# A nanobody against ribosomal silencing factor RsfS

The surface of Bacteroidia ribosomal silencing factor RsfS covered by this nanobody was made up of several β-strands, a short stretch of helix and the neighbouring loops. It presented a mixture of aromatic, aliphatic, polar and acidic side chains. All structures and binding effects described here came from computation, not measurement.

Target sequence: MLKTEQVVNKIIEALEDNKAHRIVKIDLRKIENCFCSFFVICHGTSGTHIAGLTDAVEEKVREDLDERPFHIEGLNAAQWVVVDYGDIVVHIFEKELRDYYQLEDFWADAQITEIAGEPEMLTYSGYHTTNGTN

Starting nanobody sequence: QVQLQESGGGLVQAGGSLRLSCAASERLSSLLSVGWYRQAPGKEREFVATINGNGRPLYADSVKGRFTISRDNAKNTVYLQMNSLKPEDTAVYYCAAERLGRSGLDYYWGQGTQVTVSS

Folding the sequences together gives this model.
């Protein structure tokens, strides 16, 4: 398993363990002119939860893989936190901002996996038909 | 990296209309949003309107119902149609774009265009 994929899996593990909502992995490796290989997108229920998710990701990835982010942006307001691991960028939103930007739909041609099952292609409506395919 | 060029400003009487244009140096579809901010003398720059990559607009309360933001992807241009203009709309209007970078949002600004509404 590539180091990048190990880091992605650890990020997702930390988010799951801390009850992040609707964790989505976006594989950008086939998209031309992308600045990274993976997005991980989720949302939290409050600024405190979002900050806690950020801390949990940073701690787990550091402890288990000895990797640190290059930069963390947005933590003061905790409405949209970006954790930059270079080839992986983690987006931790409040729900309202996630619904506004809809980053998943911006990358409609990318492979998108909701973390509860196998990779899922976007439907024509942008709705995942296999909700709960755990 | 993203260059923005505003046009369409000028002097107009109260109740009149203007249409501002913002031409972008890259495809609008590669930007998370493009919008307008304004700054009156002695005041801080304030949000006016934005349109995201999916075509969803957002407006400041002070301009709702009077201003309409739109985009033309073929021309890489965003428009602000300003109707029922009031003297308090007098300001320099700046086009701004949000681009998703690895550290979050990168912001790009145009040079601004003057809008003056006379009573």
């Amino acid at each position: 398993m590539l180091k990048t994929e190990q880091v992605v899996n650890k990020i997702i593990e930390a988010l799951e363990d801390n009850k992040a909502h609707r964790i989505v992995k976006i594989d950008l490796r086939k998209i031309e002119n992308c600045f990274c290989s993976f997005f991980v997108i989720c949302h939290g229920t409050s600024g405190t939860h979002i900050a806690g998710l950020t801390d949990a990701v940073e701690e787990k990835v550091r402890e288990d893989l000895d990797e640190r982010p290059f930069h963390i942006e947005g933590l003061n307001a905790a409405q949209w936190v970006v954790v930059d691991y270079g080839d992986i960028v983690v987006h931790i939103f409040e729900k309202e901002l996630r619904d506004y930007y809809q980053l998943e739909d911006f990358w409609a041609d990318a492979q998108i996996t909701e973390i509860a099952g196998e990779p899922e292609m976007l439907t024509y409506s942008g709705y995942h038909t296999t909700n709960g395919t755990n | 990296q993203v260059q923005l060029q505003e046009s369409g400003g000028g002097l107009v009487q109260a109740g009149g209309s203007l249409r501002l244009s913002c031409a972008a140096s890259e495809r609008l579809s590669s930007l998370l949003s493009v919008g307008w901010y304004r700054q009156a003398p002695g005041k801080e720059r304030e949000f006016v309107a934005t349109i995201n990559g999916n075509g969803r607009p957002l407006y400041a309360d002070s301009v709702k119902g009077r201003f309409t933001i739109s985009r033309d992807n073929a021309k890489n241009t965003v428009y602000l149609q300003m109707n029922s203009l009031k003297p308090e709309d007098t300001a320099v209007y700046y086009c701004a774009a949000e681009r998703l970078g690895r550290s979050g949002l990168d912001y790009y600004w145009g040079q601004g265009t003057q809008v003056t509404v006379s009573s």

Each variant was made from the best design at that point, called the parent, and compared with it. The starting nanobody could not be placed on the target with confidence.

## CDR3 at the strands and CDR2 beside the helix

The first mutation, L105P in CDR3, increased predicted affinity. The nanobody now took up a defined position, with P105 resting against the target's W80. Proline restricts the backbone and offers a compact nonpolar surface to a tryptophan ring, though this variant could not show whether stiffness or size mattered more. L105P was carried forward.

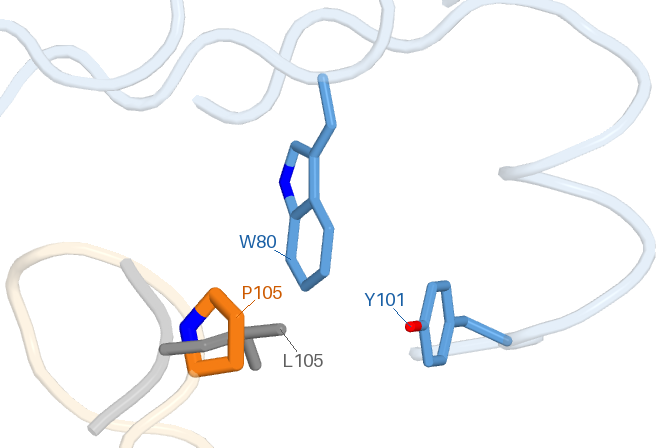
The nanobody's L105P mutation is shown with target W80 and Y101, with the old side chain in gray, the new one in orange and target residues in blue. Here and below, any dashes link polar atoms that lie close in one sampled model; the text goes by what most predictions agree on, which may be fewer bonds.

With G53R in CDR2, the nanobody was more likely to bind, by the model. Glycine had made no consistent contact, whereas arginine lay against target D105 and F106 and hydrogen-bonded to the D105 backbone. Its long, positively charged side chain plausibly suited a loop that was both aromatic and acidic. The nanobody also shifted, and its L100 met target F35, so the benefit may not have been entirely local. This variant became the parent.

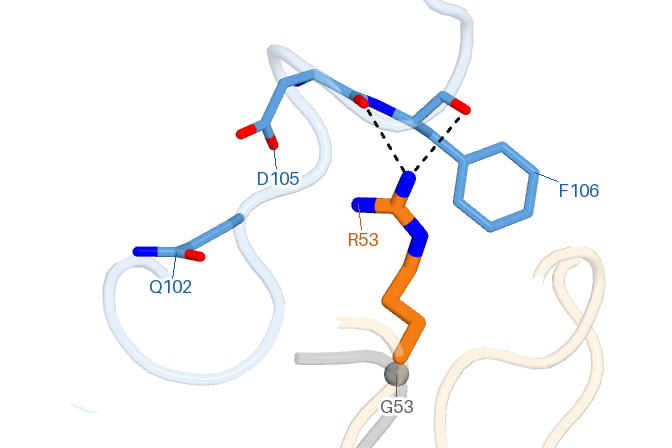
G53R is shown with target Q102, D105 and F106.

G104V, back in CDR3, was expected to hurt binding severely. The glycine had only grazed target W80 and V82, and with valine there the complex could no longer be modelled reliably. A branched side chain may not have fitted so close to the strands, or the loop may have needed backbone angles that favor glycine. G104 was retained.

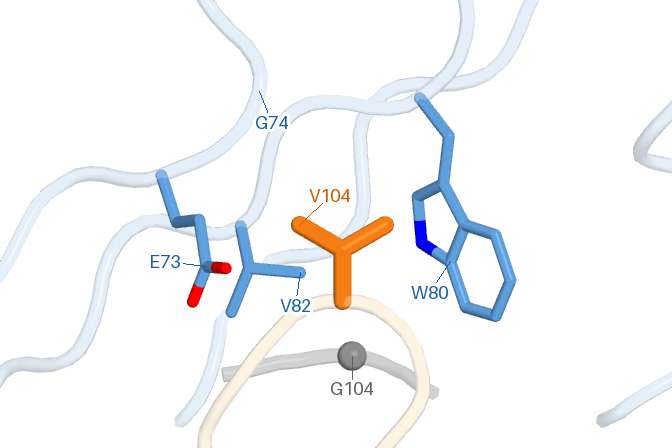
G104V is shown with target E73, G74, W80 and V82.

The CDR2 mutation Y59H left predicted affinity about the same. Neither ring made lasting contact with the target, which probably explained the tolerance. Nanobody R56 picked up a contact with target Y100 without evident benefit, and the parent stayed as it was.

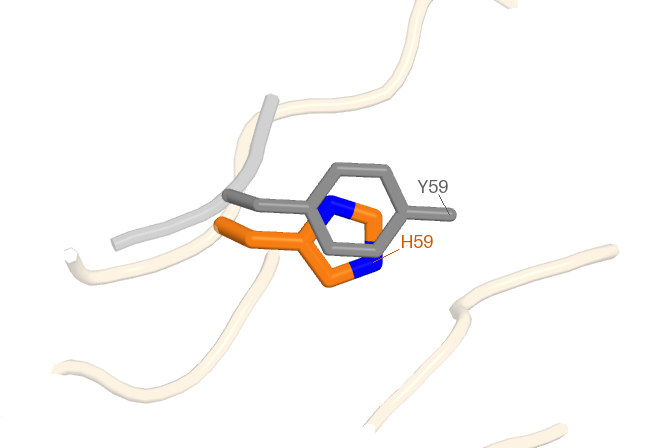
Y59H is shown with no target residue near enough to be drawn.

N54G, also in CDR2, was expected to neither help nor hurt. It removed the asparagine's hydrogen bond to target Q102, while nanobody R102 gained packing against target D84. The two changes may have offset each other, or the hydrogen bond may have been worth little, as is common where water competes. The mutation was not kept.

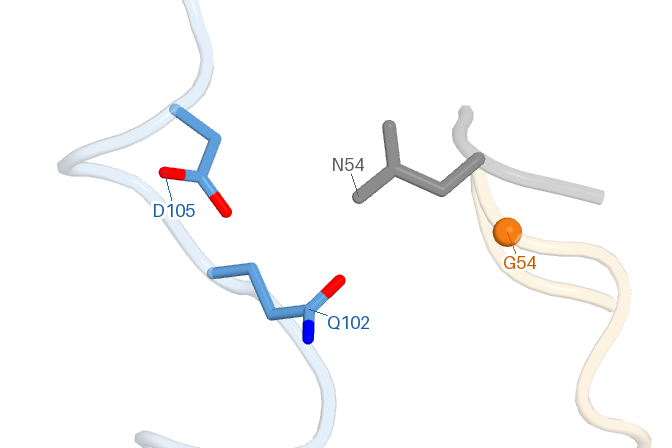
N54G is shown with target Q102 and D105.

## Around the target's F35, Y100 and F106

Predicted affinity rose with G101S in CDR3. Serine, like glycine, only brushed target F35, so the direct contact did not explain the gain. Elsewhere, nanobody R56 settled against target Y100 and nanobody R102 against target D84, while the nanobody's S103 lost contact with the target's E73. Serine may have steered the loop toward a useful shape, although each new contact had already appeared separately without benefit. G101S joined the parent.

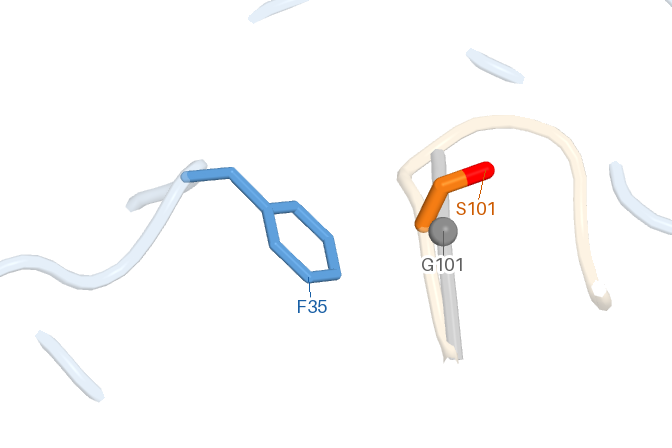
G101S is shown beside target F35.

The CDR2 pair R56M+L58I made no appreciable difference to predicted affinity. Both positions leaned on target Y100 before and after the change. Methionine can stand in for the hydrocarbon stem of arginine, and isoleucine for leucine, so the tyrosine probably met a similar nonpolar surface. The parent kept R56 and L58.

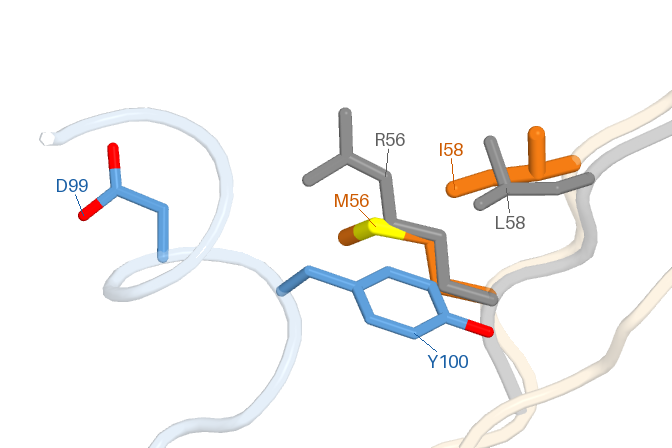
R56M+L58I is shown with target D99 and Y100.

S33A+N52S, spanning CDR1 and CDR2, was expected to help. A33 lightly touched target Y100, where serine had made no stable contact. Position 52 stayed packed against that tyrosine, but the hydrogen bonding changed: N52 had bonded to the backbone of Y100, whereas S52 used its own backbone to bond to Y100. Nanobody R56 also gained a hydrogen bond to the backbone of target D99. The smaller side chains may have let the helix sit more snugly, but neither mutation was tested alone. Both were carried forward.

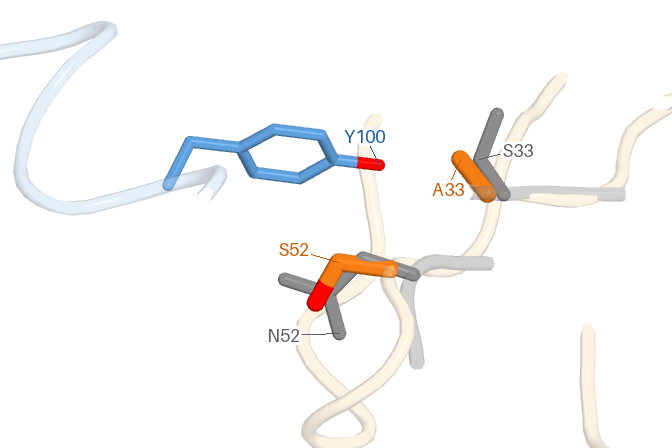
S33A+N52S is shown with target Y100.

A variant with L31Y in CDR1 was about as likely to bind as its parent, by the model. Tyrosine, like leucine, merely skimmed target F106, so the larger ring apparently found little extra surface to cover. A hydrogen bond appeared between the backbone of nanobody T50 and target Y100, with no clear advantage. L31 stayed.

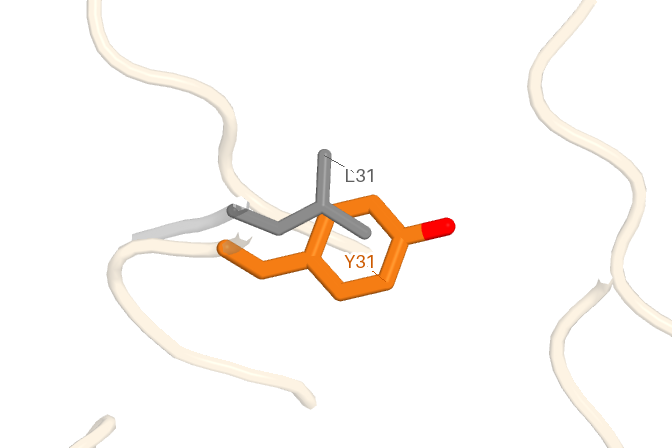
L31Y is shown without target residues, none being close enough to draw.

## CDR3 at the target's D84 and W80

R102V in CDR3 sharply decreased predicted affinity. The arginine had formed a salt bridge with target D84, hydrogen-bonded to the backbones of target F35 and G86, and packed against F35 and D84. Valine preserved only the F35 packing. Short and uncharged, it could not replace a guanidinium group that served several polar partners at once, which was the likely cause of the loss. The variant was dropped.

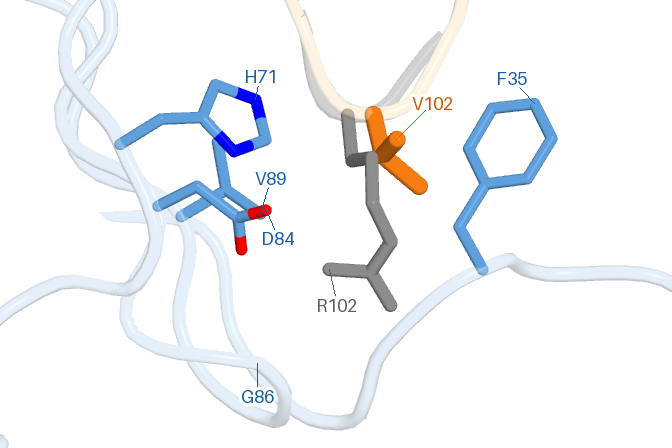
R102V is shown with target F35, H71, D84, G86 and V89.

Predicted affinity held roughly steady with P105A in the same loop. Alanine rested on target W80 as proline had, although nanobody L100 lost its contact with that ring. This suggested that the earlier gain over leucine owed more to a compact side chain than to proline's particular rigidity. The parent retained P105.

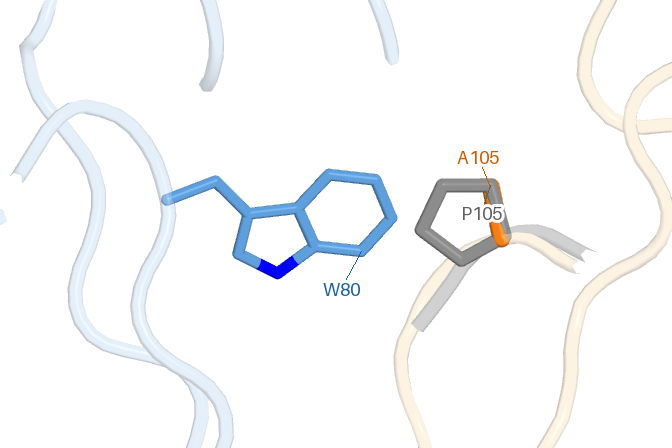
P105A is shown next to target W80.

R102P made the nanobody far less likely to bind, by the model. Like valine, proline still touched target F35 but gave up the D84 salt bridge and both hydrogen bonds to the target backbone. Nanobody L100 also came away from target W80. Proline may have distorted CDR3, but the missing polar contacts were the simplest explanation covering both substitutions. R102 remained.

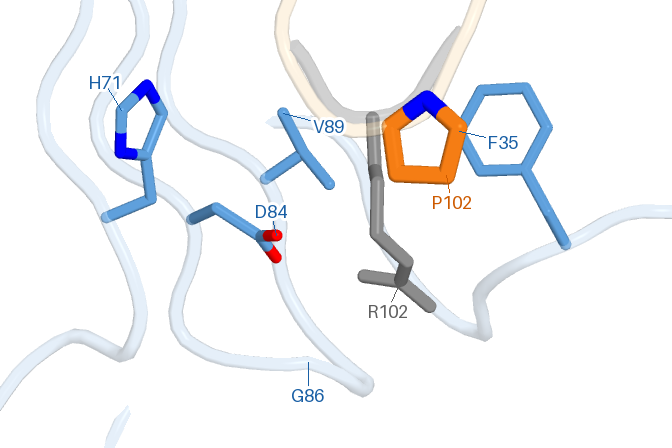
R102P is shown among target F35, H71, D84, G86 and V89.

## The target loops bearing F106 and F35

The CDR2 reversion R53G was expected to hurt. In this parent, R53 formed a salt bridge with target D105, lay against D105 and F106, and hydrogen-bonded to the backbones of target Y101 and Q102. Glycine kept none of these contacts, and nanobody L100 lost its packing against F106 as well. Arginine had now been favored over glycine in two backgrounds, and it stayed.

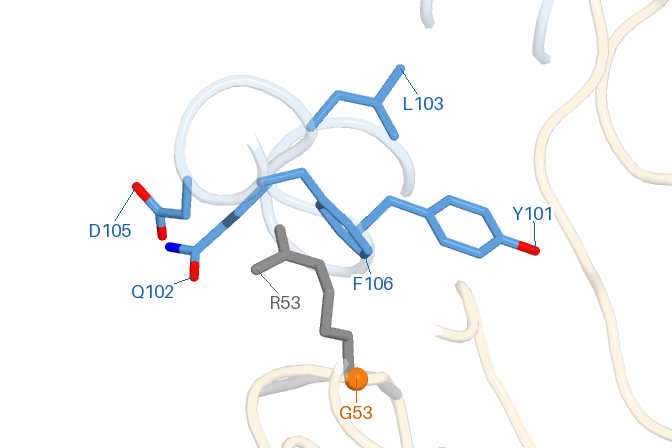
R53G is shown with target Y101, Q102, L103, D105 and F106.

Predicted affinity also decreased with L32V in CDR1. Leucine had spanned three target aromatics, W80, Y101 and F106, while the shorter valine reached only the last two. The salt bridge from nanobody R53 to target D105 disappeared too, as did the contact between nanobody L100 and target F106. Leucine's extra reach probably filled this hydrophobic patch and supported the contacts around it. The parent kept L32.

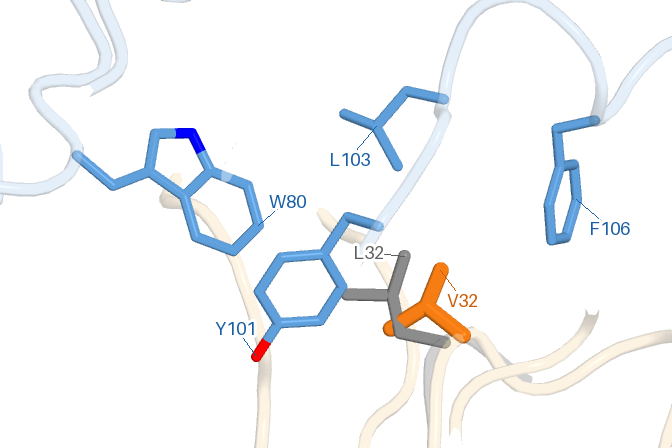
L32V is shown with target W80, Y101, L103 and F106.

S101F in CDR3 was expected to hurt a great deal. Phenylalanine made only the same glancing contact with target F35 as serine, so the contacts left the loss unexplained. With serine ahead of glycine and far ahead of phenylalanine, a small polar side chain may have best suited the shape of this loop. S101 was retained.

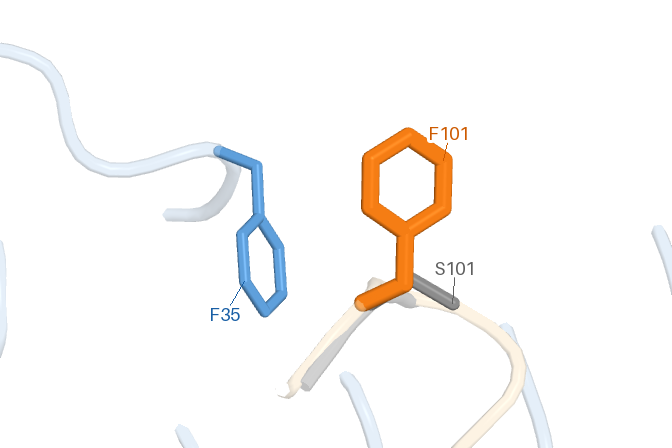
S101F is shown beside target F35.

The double mutation R53Y+R102E, in CDR2 and CDR3, caused a large decrease in predicted affinity. Y53 kept the packing against target D105 and F106 and the hydrogen bonds to the Y101 and Q102 backbones, and added one to the F106 backbone, but it lost the salt bridge. E102 still lay against target F35 and D84, without arginine's salt bridge or hydrogen bonds, and nanobody L100 lost contact with target F106. Placing a carboxylate next to D84 was probably unfavorable, and the other substitutions at 102 suggested that losing arginine there could account for much of the drop. The effect of R53Y could not be separated, and neither mutation was kept.

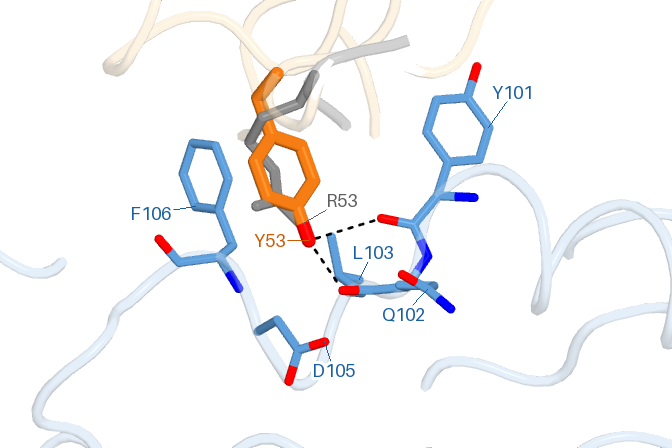
R53Y is shown with target Y101, Q102, L103, D105 and F106.

S30P in CDR1 left the nanobody about equally likely to bind, by the model. Both residues sat at the fringe of target F106, and the loop apparently accepted proline without gaining from it. The parent was unchanged.

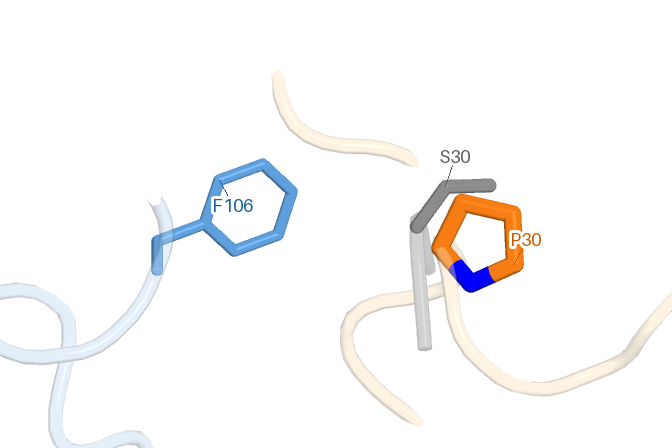
S30P is shown near target F106.

## The whole interface

The best design carried S33A+N52S+G53R+G101S+L105P. By the model, it was far more likely to bind than the starting nanobody, and its interface was predicted with confidence.

Final nanobody sequence: QVQLQESGGGLVQAGGSLRLSCAASERLSSLLAVGWYRQAPGKEREFVATISRNGRPLYADSVKGRFTISRDNAKNTVYLQMNSLKPEDTAVYYCAAERLSRSGPDYYWGQGTQVTVSS

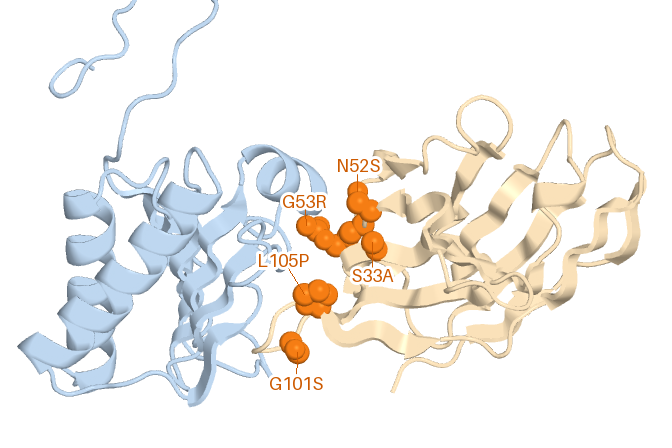
The final complex is shown with the target in pale blue, the nanobody in pale orange and the side chains that differ from the start as orange spheres.

The predictions favored a hydrophobic centre flanked by two arginines. In the centre, nanobody L32 reached target W80, Y101 and F106, and leucine served better than the shorter valine. Nanobody L100 contacted target F35, F39, W80, L103, F106 and W107, and nanobody E98 hydrogen-bonded to target Y101, although neither position was varied. On the flanks, nanobody R102 paired with target D84 and nanobody R53 with target D105, each also hydrogen-bonding to the target backbone.

Around target Y100, the model favored the nanobody's small A33 and S52 as a pair, with T50, R56 and L58 supplying further packing. In CDR3 it preferred compact residues: serine at 101, glycine at 104, and proline or alanine at 105. Nanobody positions 30, 31, 54, 56, 58 and 59 tolerated the mutations tried. The changes to avoid, on these predictions, were removing either flanking arginine, especially R102, shortening L32, and adding bulk at 101 or 104, even though those two residues hardly touched the target.